# A minibinder for a chorismate-binding protein

I want to begin with an arginine. It sat on a loop of the target, right beside a leucine, and offered a partner several things at once: a positive charge, a long side chain to lean against, and a backbone open to hydrogen bonding. The target was a chorismate-binding protein from Gammaproteobacteria, possibly just one domain of it, and the binder was a miniprotein of 89 residues.

Here is the target sequence: SLPRRRRDKALRTEALAGTVANHPDDKQAQQLGEWLMADDKNQRENMLVVEDICQRLQADTRTLDVLPPQVLRLRKVQHLRRCIWTSLNKAD

And here is the starting binder: MKIYVRTIVYVKDDDGEEQPVVIDGLFDRENNTAVVVISPGNPDVDFEDLEDLAEPNPNGGTVKPAPVTFEDFIKLIFELVLSFLKLDD

Folding the sequences together gives this model.
């Protein structure tokens, strides 16, 4: 059962949609990230990407969890990020 | 708007050990273009490399054909995922 569980195991998907600039000053970067997190338009656009992914996975998944949004800060930009964790239906 | 999707799939290597494969995609809604890069190895690979894929002529991606839809982009990513998981459509 352990080897079978590893073959049926989680698929990890991350969607980055919704973007603001980074900033060299941490305070300003944080303010931009907080704006991104609170902006309904960016949240909806990110969620549409996530929903499309979930739709395609739904027929093959046993469980599917969409994690809360986060802000990922990179060198030039910051993104809204949602992780999608799935257990797949076994095909064998 | 640029949309990045990262998927991590574990596959068996030639020695039978499971290794992570990272499938990174970038879709550019303004230009209807997509880049998909498959990297062996570490799922901790920095998303900073994906920002380089936004260049007009990226180096590490797949062929950049005529414009694609977002639907085609997501379909390609999950076709690749299923091929690594050895699932048939």
């Amino acid at each position: 059962s352990l080897p079978r569980r590893r073959r049926d195991k989680a698929l990890r998907t991350e969607a980055l949609a919704g973007t603001v600039a980074n900033h060299p000053d941490d305070k300003q970067a944080q303010q931009l990230g907080e704006w991104l997190m609170a902006d309904d338009k960016n949240q909806r656009e990110n969620m549409l990407v996530v929903e499309d992914i979930c739709q395609r996975l739904q027929a093959d998944t046993r469980t599917l969890d969409v994690l809360p949004p986060q802000v990922l800060r990179l060198r030039k930009v910051q993104h809204l990020r949602r992780c999608i964790w799935t257990s797949l239906n076994k095909a064998d | 708007m640029k949309i990045y999707v990262r998927t991590i799939v574990y596959v068996k290597d030639d020695d039978g050990e499971e290794q992570p494969v990272v499938i990174d995609g970038l879709f550019d809604r303004e230009n209807n273009t997509a880049v998909v890069v498959i990297s062996p190895g570490n799922p901790d690979v920095d998303f900073e490399d994906l920002e380089d894929l936004a260049e007009p002529n990226p180096n590490g991606g797949t062929v950049k054909p005529a414009p694609v839809t977002f639907e085609d982009f997501i379909k390609l990513i999950f076709e690749l995922v299923l091929s690594f998981l050895k699932l048939d459509d």

The structures and binding effects I describe were all predicted by a model, so take them as reasonable guesses rather than measurements.

That arginine was the target's R75, and the binder's first helix rested against it and its neighbor L74. The binder's first strand paired with the target strand running through R12, E14 and L16, while its second helix lay across the target's V49, D52, I53, R56 and L57. Every mutation was in the binder, and each variant was compared with the parent sequence, meaning the best design up to that point.

## The two helices and their surroundings

The first variant was I74E, in the binder's second helix, where the isoleucine had rested against target R56. In this variant, the predicted interaction with the target was preserved, and the parent sequence stayed as it was. The glutamate formed a salt bridge with R56, but it also lay against the target's negatively charged D52. The attraction and the repulsion may have roughly cancelled.

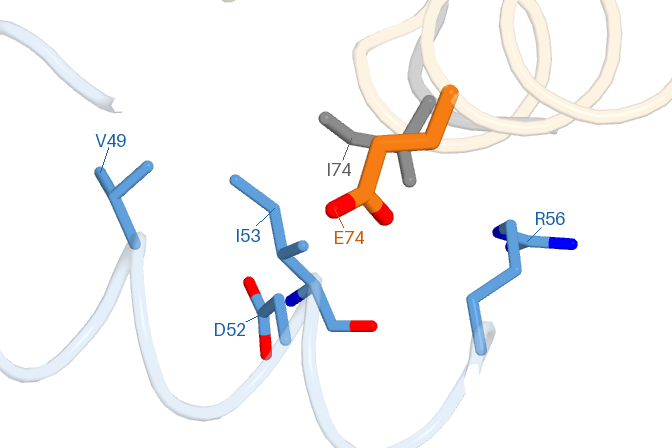
I74E beside target V49, D52, I53 and R56, with the old side chain in gray, the new one in orange and target residues in blue. Here and below, any dashes link polar atoms that lie close in one sampled model; a bond that most other predictions lack is treated as absent in the text.

Next came Y10E/F47Y. On the binder's strand, Y10 had only grazed target R12, while F47 in the first helix had packed against target E14, L16, L72 and L74. Against the target, this form was predicted to perform better than the parent sequence, and both mutations were carried forward.

Y47 kept its ring against E14 and L72 and added hydrogen bonds to target E14 and R81, whereas E10 merely brushed target K9. Tyrosine plausibly suited a patch where leucines met charged residues, though the two mutations arrived together and I cannot divide the credit.

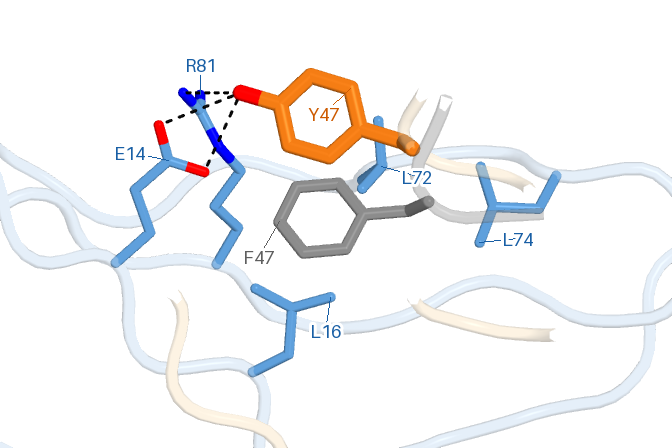
F47Y with target E14, L16, L72, L74 and R81.

D14E lengthened an acidic side chain in a binder loop that had made no lasting contact with the target. In this binder, the mutation did not alter predicted binding, and it was not kept. The glutamate found no steady partner either, which probably explains why the extra length mattered so little.

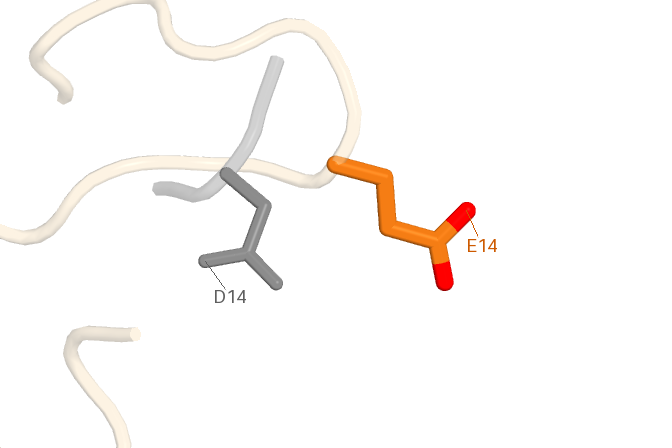
D14E, with the old binder laid onto the new pose and no target residue near enough to draw.

D14N/F70Y changed that same loop aspartate along with a second-helix phenylalanine, which had lain against target V49 and D52. The computed effect was neutral for binding, so the parent sequence stood. N14 remained out of steady contact, and Y70 made a hydrogen bond to D52 while giving up V49. It may have been an even trade of a nonpolar contact for a polar one.

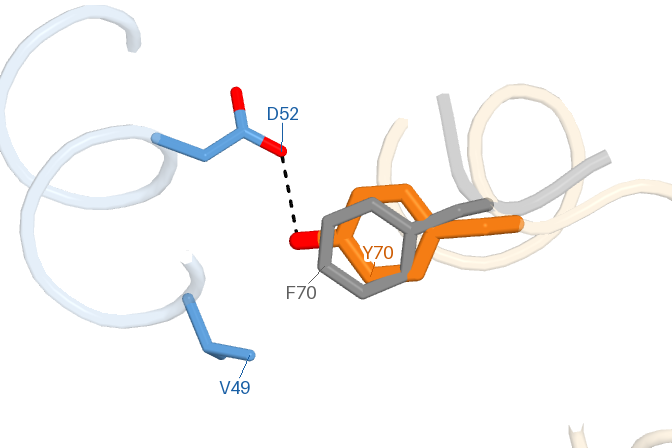
F70Y next to target V49 and D52.

Then we had K2N/F78H. The binder's K2 had only skimmed target L16 and A17, while F78, farther along the second helix, had pressed against target I53, R56 and L57. In silico, the pair was expected to lower affinity, and it was dropped.

H78 held on to L57 and hydrogen-bonded to target D60, but it lost I53 and R56; N2 scarcely reached L16. I suspect that a smaller, polar ring covered this largely hydrophobic patch less well, although the histidine was never tested alone.

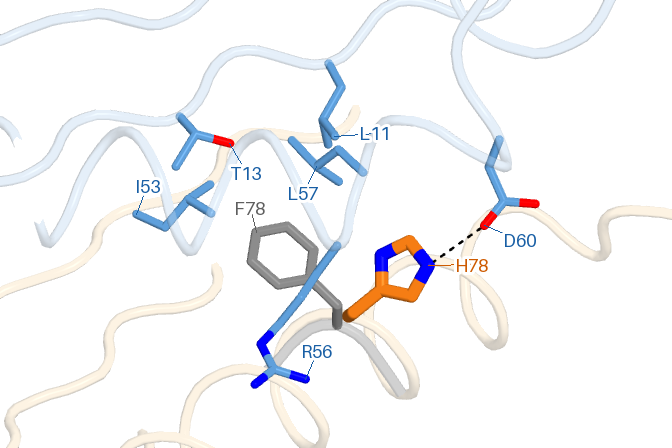
F78H among target L11, T13, I53, R56, L57 and D60.

## The paired strands and the leucine patch

R6Y replaced an arginine in the binder's strand whose backbone had been hydrogen-bonded to that of target E14. Taken on its own, it appeared in the model to disfavor binding strongly, and the arginine stayed.

Yet Y6 kept that backbone pairing and even added a backbone hydrogen bond to target T13, so the contacts did not explain the loss. Perhaps a positive charge was useful near the acidic E14, but no salt bridge had been seen there.

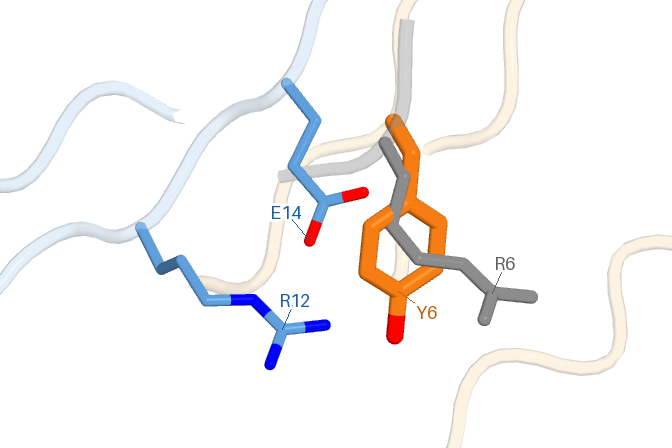
R6Y with target R12 and E14.

Farther along the strand came I8E/E10Y. The binder's I8 had paired with the backbone of target R12 and packed against that residue, and E10 had just brushed target K9. In the I8E/E10Y variant, the modelled interaction was preserved, and the parent sequence was unchanged.

E8 kept the backbone bond but lost the packing, which the restored Y10 took over. The pairing also extended, joining Y10 to target A10 and binder K12 to target D8, while binder D88 lost a salt bridge to target K9. Gains and losses seem to have balanced.

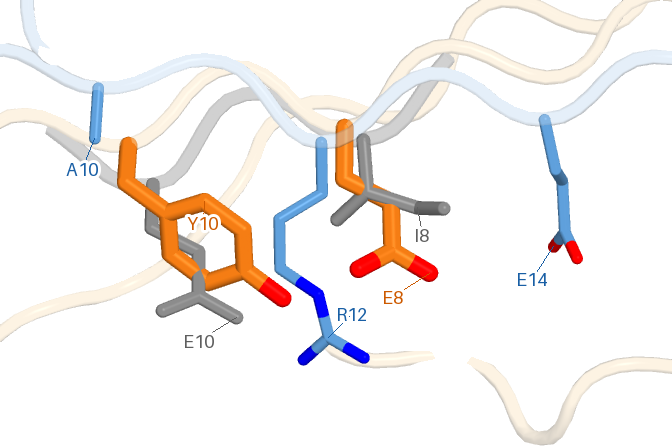
I8E/E10Y alongside target A10, R12 and E14.

E51R/D52E took us to the first helix. The binder's E51 had leaned on target L74 and hydrogen-bonded to target H79, and its D52 had formed a salt bridge with target R75. This form was predicted to perform worse than the parent sequence and was set aside.

E52 kept the salt bridge, but R51 lost the glutamate's contacts and made only glancing contact with target V77. The charge reversal is my likelier suspect, since it placed an arginine near the target's basic R75 and K76.

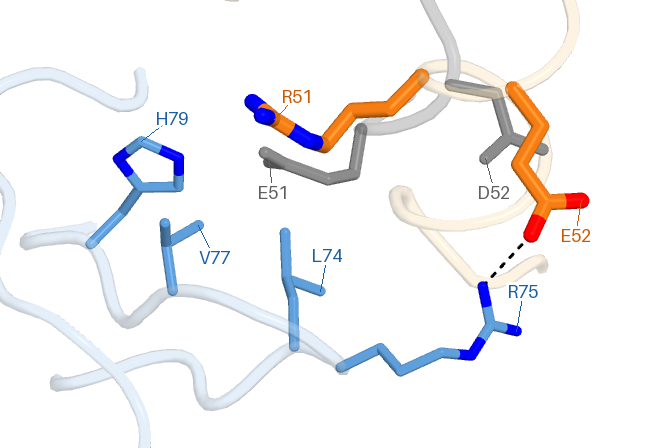
E51R/D52E near target L74, R75, V77 and H79.

R6E/L85Y changed the strand arginine that paired with target E14, together with a second-helix leucine that had touched target L88. In this binder, the pair sharply reduced predicted binding and was not kept. The model could not place the binder reliably, so I have no new contacts to describe. A glutamate near E14 could have been repelled, which would fit the R6Y result, but the bulkier tyrosine could also have been responsible.

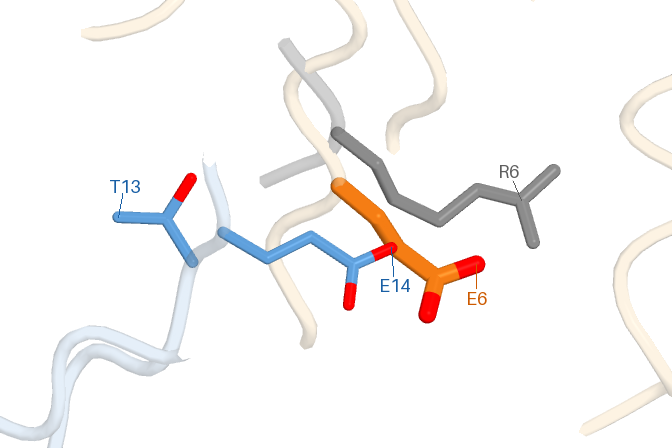
R6E with target T13 and E14.

In Y47W/D88N, the outgoing tyrosine had hydrogen-bonded to target E14 and R81 and packed against E14 and L72. The outgoing aspartate, at the end of the second helix, had formed the salt bridge with target K9. The computed effect was neutral, and the parent sequence remained.

W47 lost the hydrogen bonds but spread across target E14, L16, L72 and L74, while N88 had no steady partner. Broader packing may have made up for the missing polar contacts.

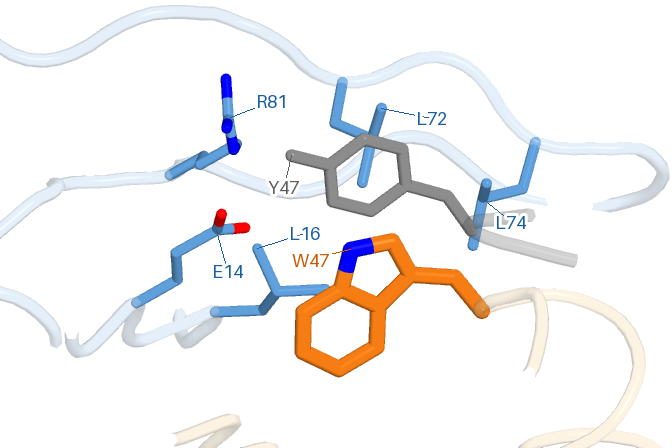
Y47W with target E14, L16, L72, L74 and R81.

V5F enlarged a strand valine of the binder that had sat against target I53. In silico, it was expected to lower affinity greatly, and the valine was retained. No dependable arrangement of the complex emerged. The simplest inference is that there was room for a small branched side chain here, and that a phenyl ring crowded the paired strands and the target helix.

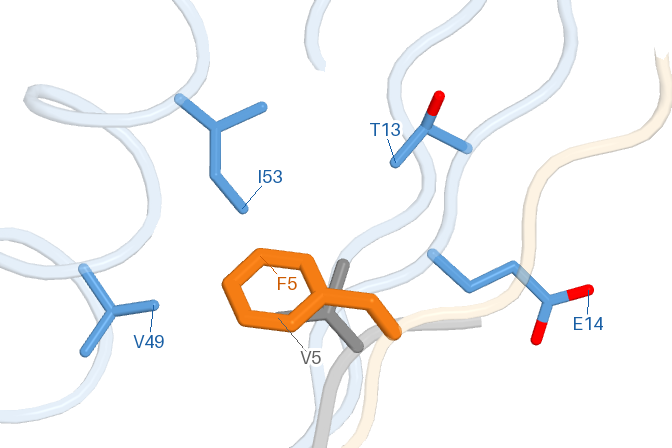
V5F with target T13, E14, V49 and I53.

## The arginine loop and the helical face

E48Q/F70N altered both binder helices. E48 had packed against target L74 and R75, hydrogen-bonded to the backbone of R75 and formed a salt bridge with its side chain. F70 had rested on target V49 and D52. Taken together, the mutations appeared in the model to favor binding, and this variant became the parent sequence.

Q48 kept the packing and the backbone bond without the salt bridge, and N70 made no steady contact. Elsewhere, binder T7 gained a hydrogen bond to target T13, Y47 reached target L74, and the backbone of binder E71 bonded to target R56. Since the mutated positions themselves only lost contacts, the benefit may have come from the binder settling differently. Neither mutation could be credited alone.

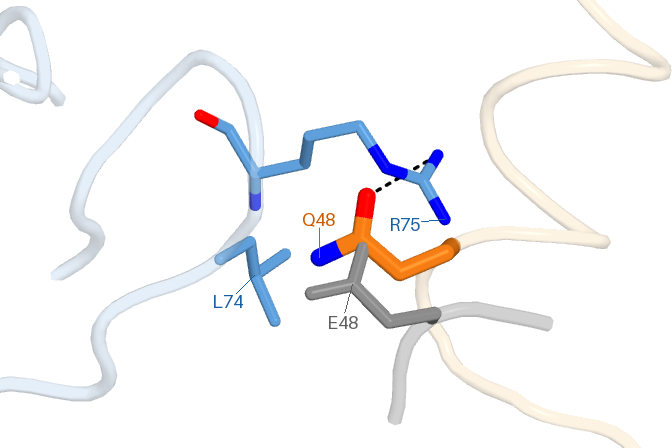
E48Q against target L74 and R75.

K2L/L82D changed two residues at the margins of the interface. The binder's K2 had grazed target L16 and A17, and L82, in the second helix, had grazed target D60. In this variant, the predicted interaction was greatly weakened, so it went no further.

L2 only brushed target L16, T19 and H79, and D82 had no steady contact. Binder F78 also lost its packing against target T13, and binder L85 its packing against target L11. An aspartate near the acidic D60, or in a spot that helped hold the binder's fold together, might have shifted the helix.

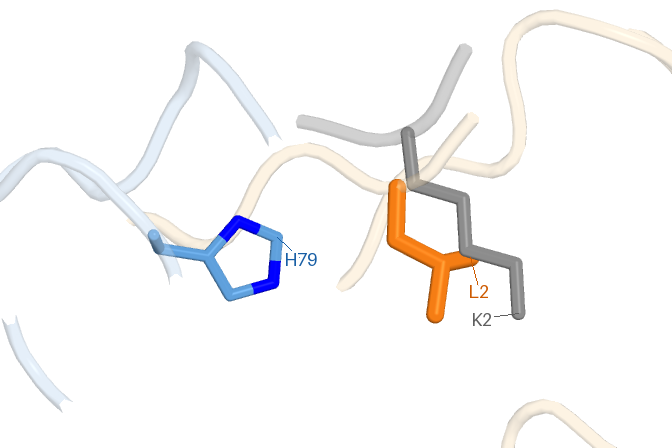
K2L near target H79.

With E55F/F78K, a loop glutamate that had formed a salt bridge with target K76 was replaced, along with the phenylalanine covering target T13, I53, R56 and L57. This form was predicted to perform far worse than the parent sequence and was discarded.

The model gave no trustworthy placement for it. Removing a salt bridge and putting a positive charge on a hydrophobic patch beside R56 could both have been costly. The latter would agree with the earlier variant containing histidine at position 78.

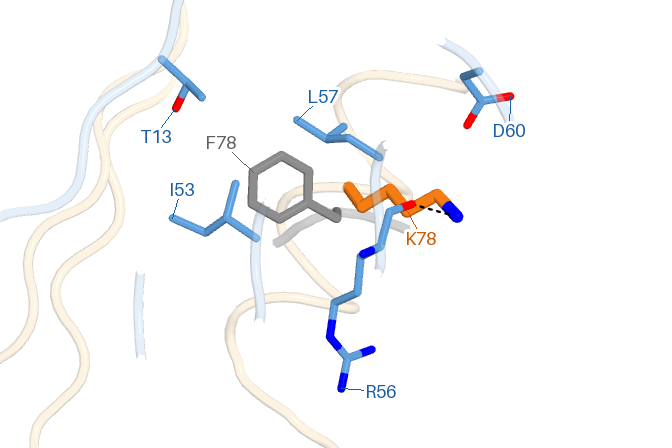
F78K with target T13, I53, R56, L57 and D60.

V9A/Q48N shortened two binder side chains. V9, on the strand, had packed against target L11, and Q48 had packed against target L74 and R75 while bonding to the R75 backbone. In this binder, the pair greatly reduced predicted binding and was not adopted.

N48 kept the hydrogen bond but lost the packing. A9 hardly reached target A10 and L11, and binder L85 lost L11 as well. Both new side chains were probably too short to fill their places, though I cannot say which mattered more.

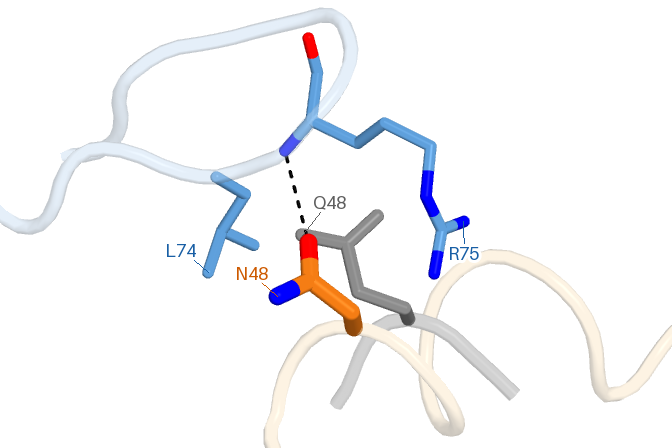
Q48N beside target L74 and R75.

## Around the target's strand and helix

T7D/I74L replaced a strand threonine that had packed against target L11 and hydrogen-bonded to T13, and a helix isoleucine that had touched target V49, D52 and I53. The computed effect was strongly unfavorable for binding, and the parent sequence stood.

The binder's position on the target became uncertain. Position 74 had accepted even glutamate in an earlier background, so I lean toward the charge placed beside L11 as the cause, without being able to exclude the leucine.

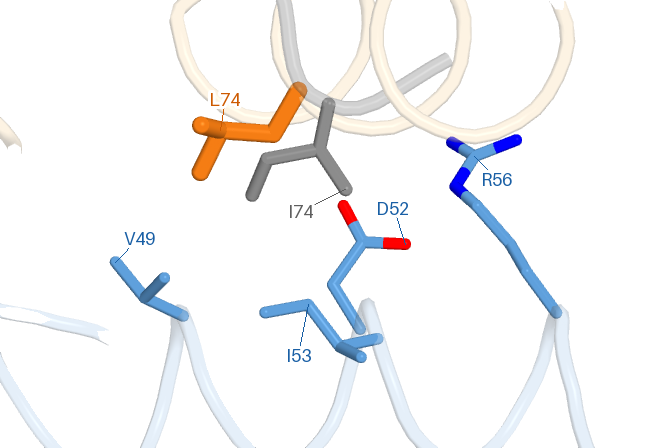
I74L with target V49, D52, I53 and R56, the variant laid onto the earlier design's pose.

D88F exchanged the aspartate at the end of the binder's second helix, the salt-bridge partner of target K9, for an aromatic residue. In silico, it was expected to raise affinity, and it was carried into the parent sequence.

F88 lost the salt bridge, and its backbone hydrogen-bonded to target R7. Meanwhile the strand pairing lengthened, with backbone bonds from binder E10 to target A10 and from binder K12 to target D8, and E10 gained a salt bridge to target R12. The ring itself showed no packing against the target, so it may have acted indirectly, by helping this end of the interface close.

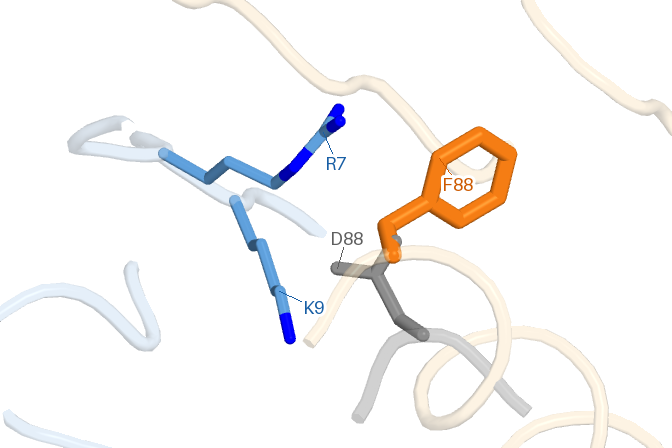
D88F with target R7 and K9.

T7D/I74L then came up again, now with F88 present. The binder's T7 had still been touching target L11 and bonding to T13, and I74 had been against target D52 and I53. Taken together, the mutations again appeared in the model to disfavor binding strongly, and they were left out. Once more there was no reliable complex to inspect; evidently the longer strand pairing could not compensate.

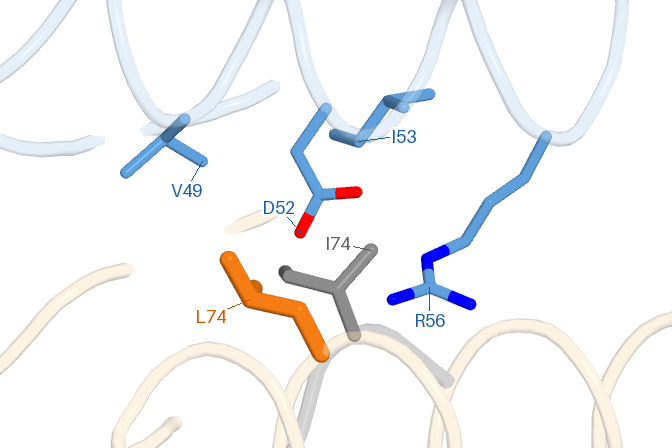
I74L with target V49, D52, I53 and R56, the variant again laid onto the earlier design's pose.

F78M replaced the binder's phenylalanine against target I53 and L57 with a flexible, nonpolar side chain. In the F78M variant, the predicted interaction was preserved, and the parent sequence kept its phenylalanine.

M78 covered I53 and L57 and also reached target R56. Binder L82 came against target D60, while binder E71 lost its backbone bond to R56. Alongside the histidine and lysine variants, this suggested that position 78 needed hydrophobic bulk more than an aromatic ring.

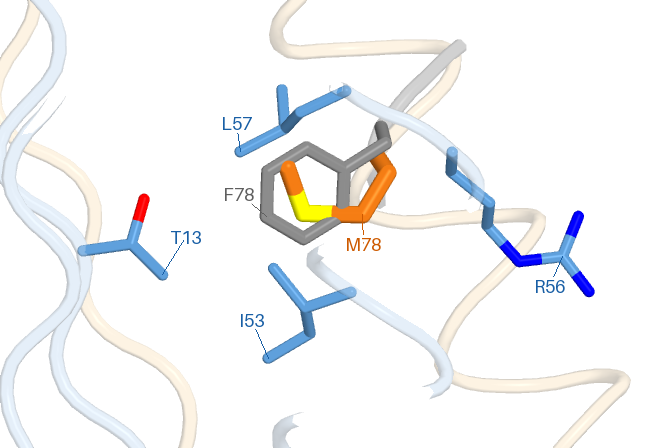
F78M with target T13, I53, R56 and L57.

## What this target wants from a binder

The best design overall carried Y10E, F47Y, E48Q, F70N and D88F. It was predicted to bind far better than the starting design, and the model was confident of its interface.

Here is its sequence: MKIYVRTIVEVKDDDGEEQPVVIDGLFDRENNTAVVVISPGNPDVDYQDLEDLAEPNPNGGTVKPAPVTNEDFIKLIFELVLSFLKLFD

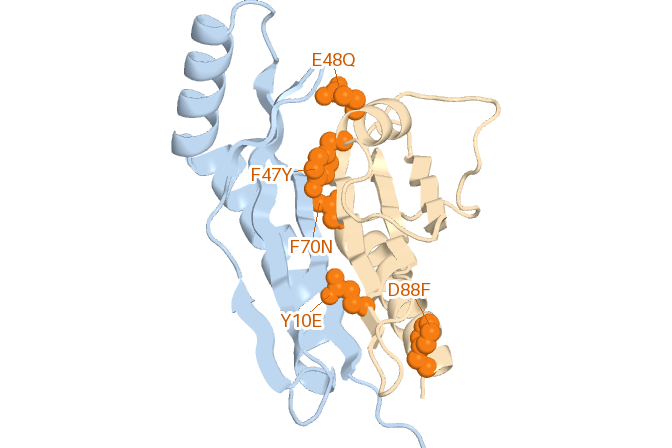
The whole final complex, with the target in pale blue, the binder in pale orange and the side chains that differ from the start as orange spheres.

The predictions favored, first, a long strand pairing, with the backbones of binder Y4, R6, I8, E10 and K12 bonded to target L16, E14, R12, A10 and D8. They favored compact, uncharged side chains in between: V5 against target I53, and T7 and V9 against target L11. Arginine was preferred at binder position 6, for reasons the contacts left unclear.

In the binder's first helix, the predictions favored an aromatic residue at 47 over target L72 and L74, and a side chain as long as glutamine at 48, able to pack against R75 and bond to its backbone. Acidic residues at binder positions 51, 52 and 55 suited the loop bearing R75 and K76. In the second helix, phenylalanine or methionine at 78 suited target I53 and L57, while binder V81 and L85 covered target L11. Phenylalanine was favored at binder position 88, and positions 14 and 70 were tolerant.

The clearest things to avoid were a bulky ring at binder position 5 and tyrosine in place of R6. With less certainty, because they came in pairs, the predictions also argued against acids at binder positions 6, 7 and 82, shorter side chains at 9 and 48, arginine at 51, and polar or charged residues at 78. Salt bridges alone were a poor guide, since those at binder positions 48 and 88 were both given up in variants predicted to bind better.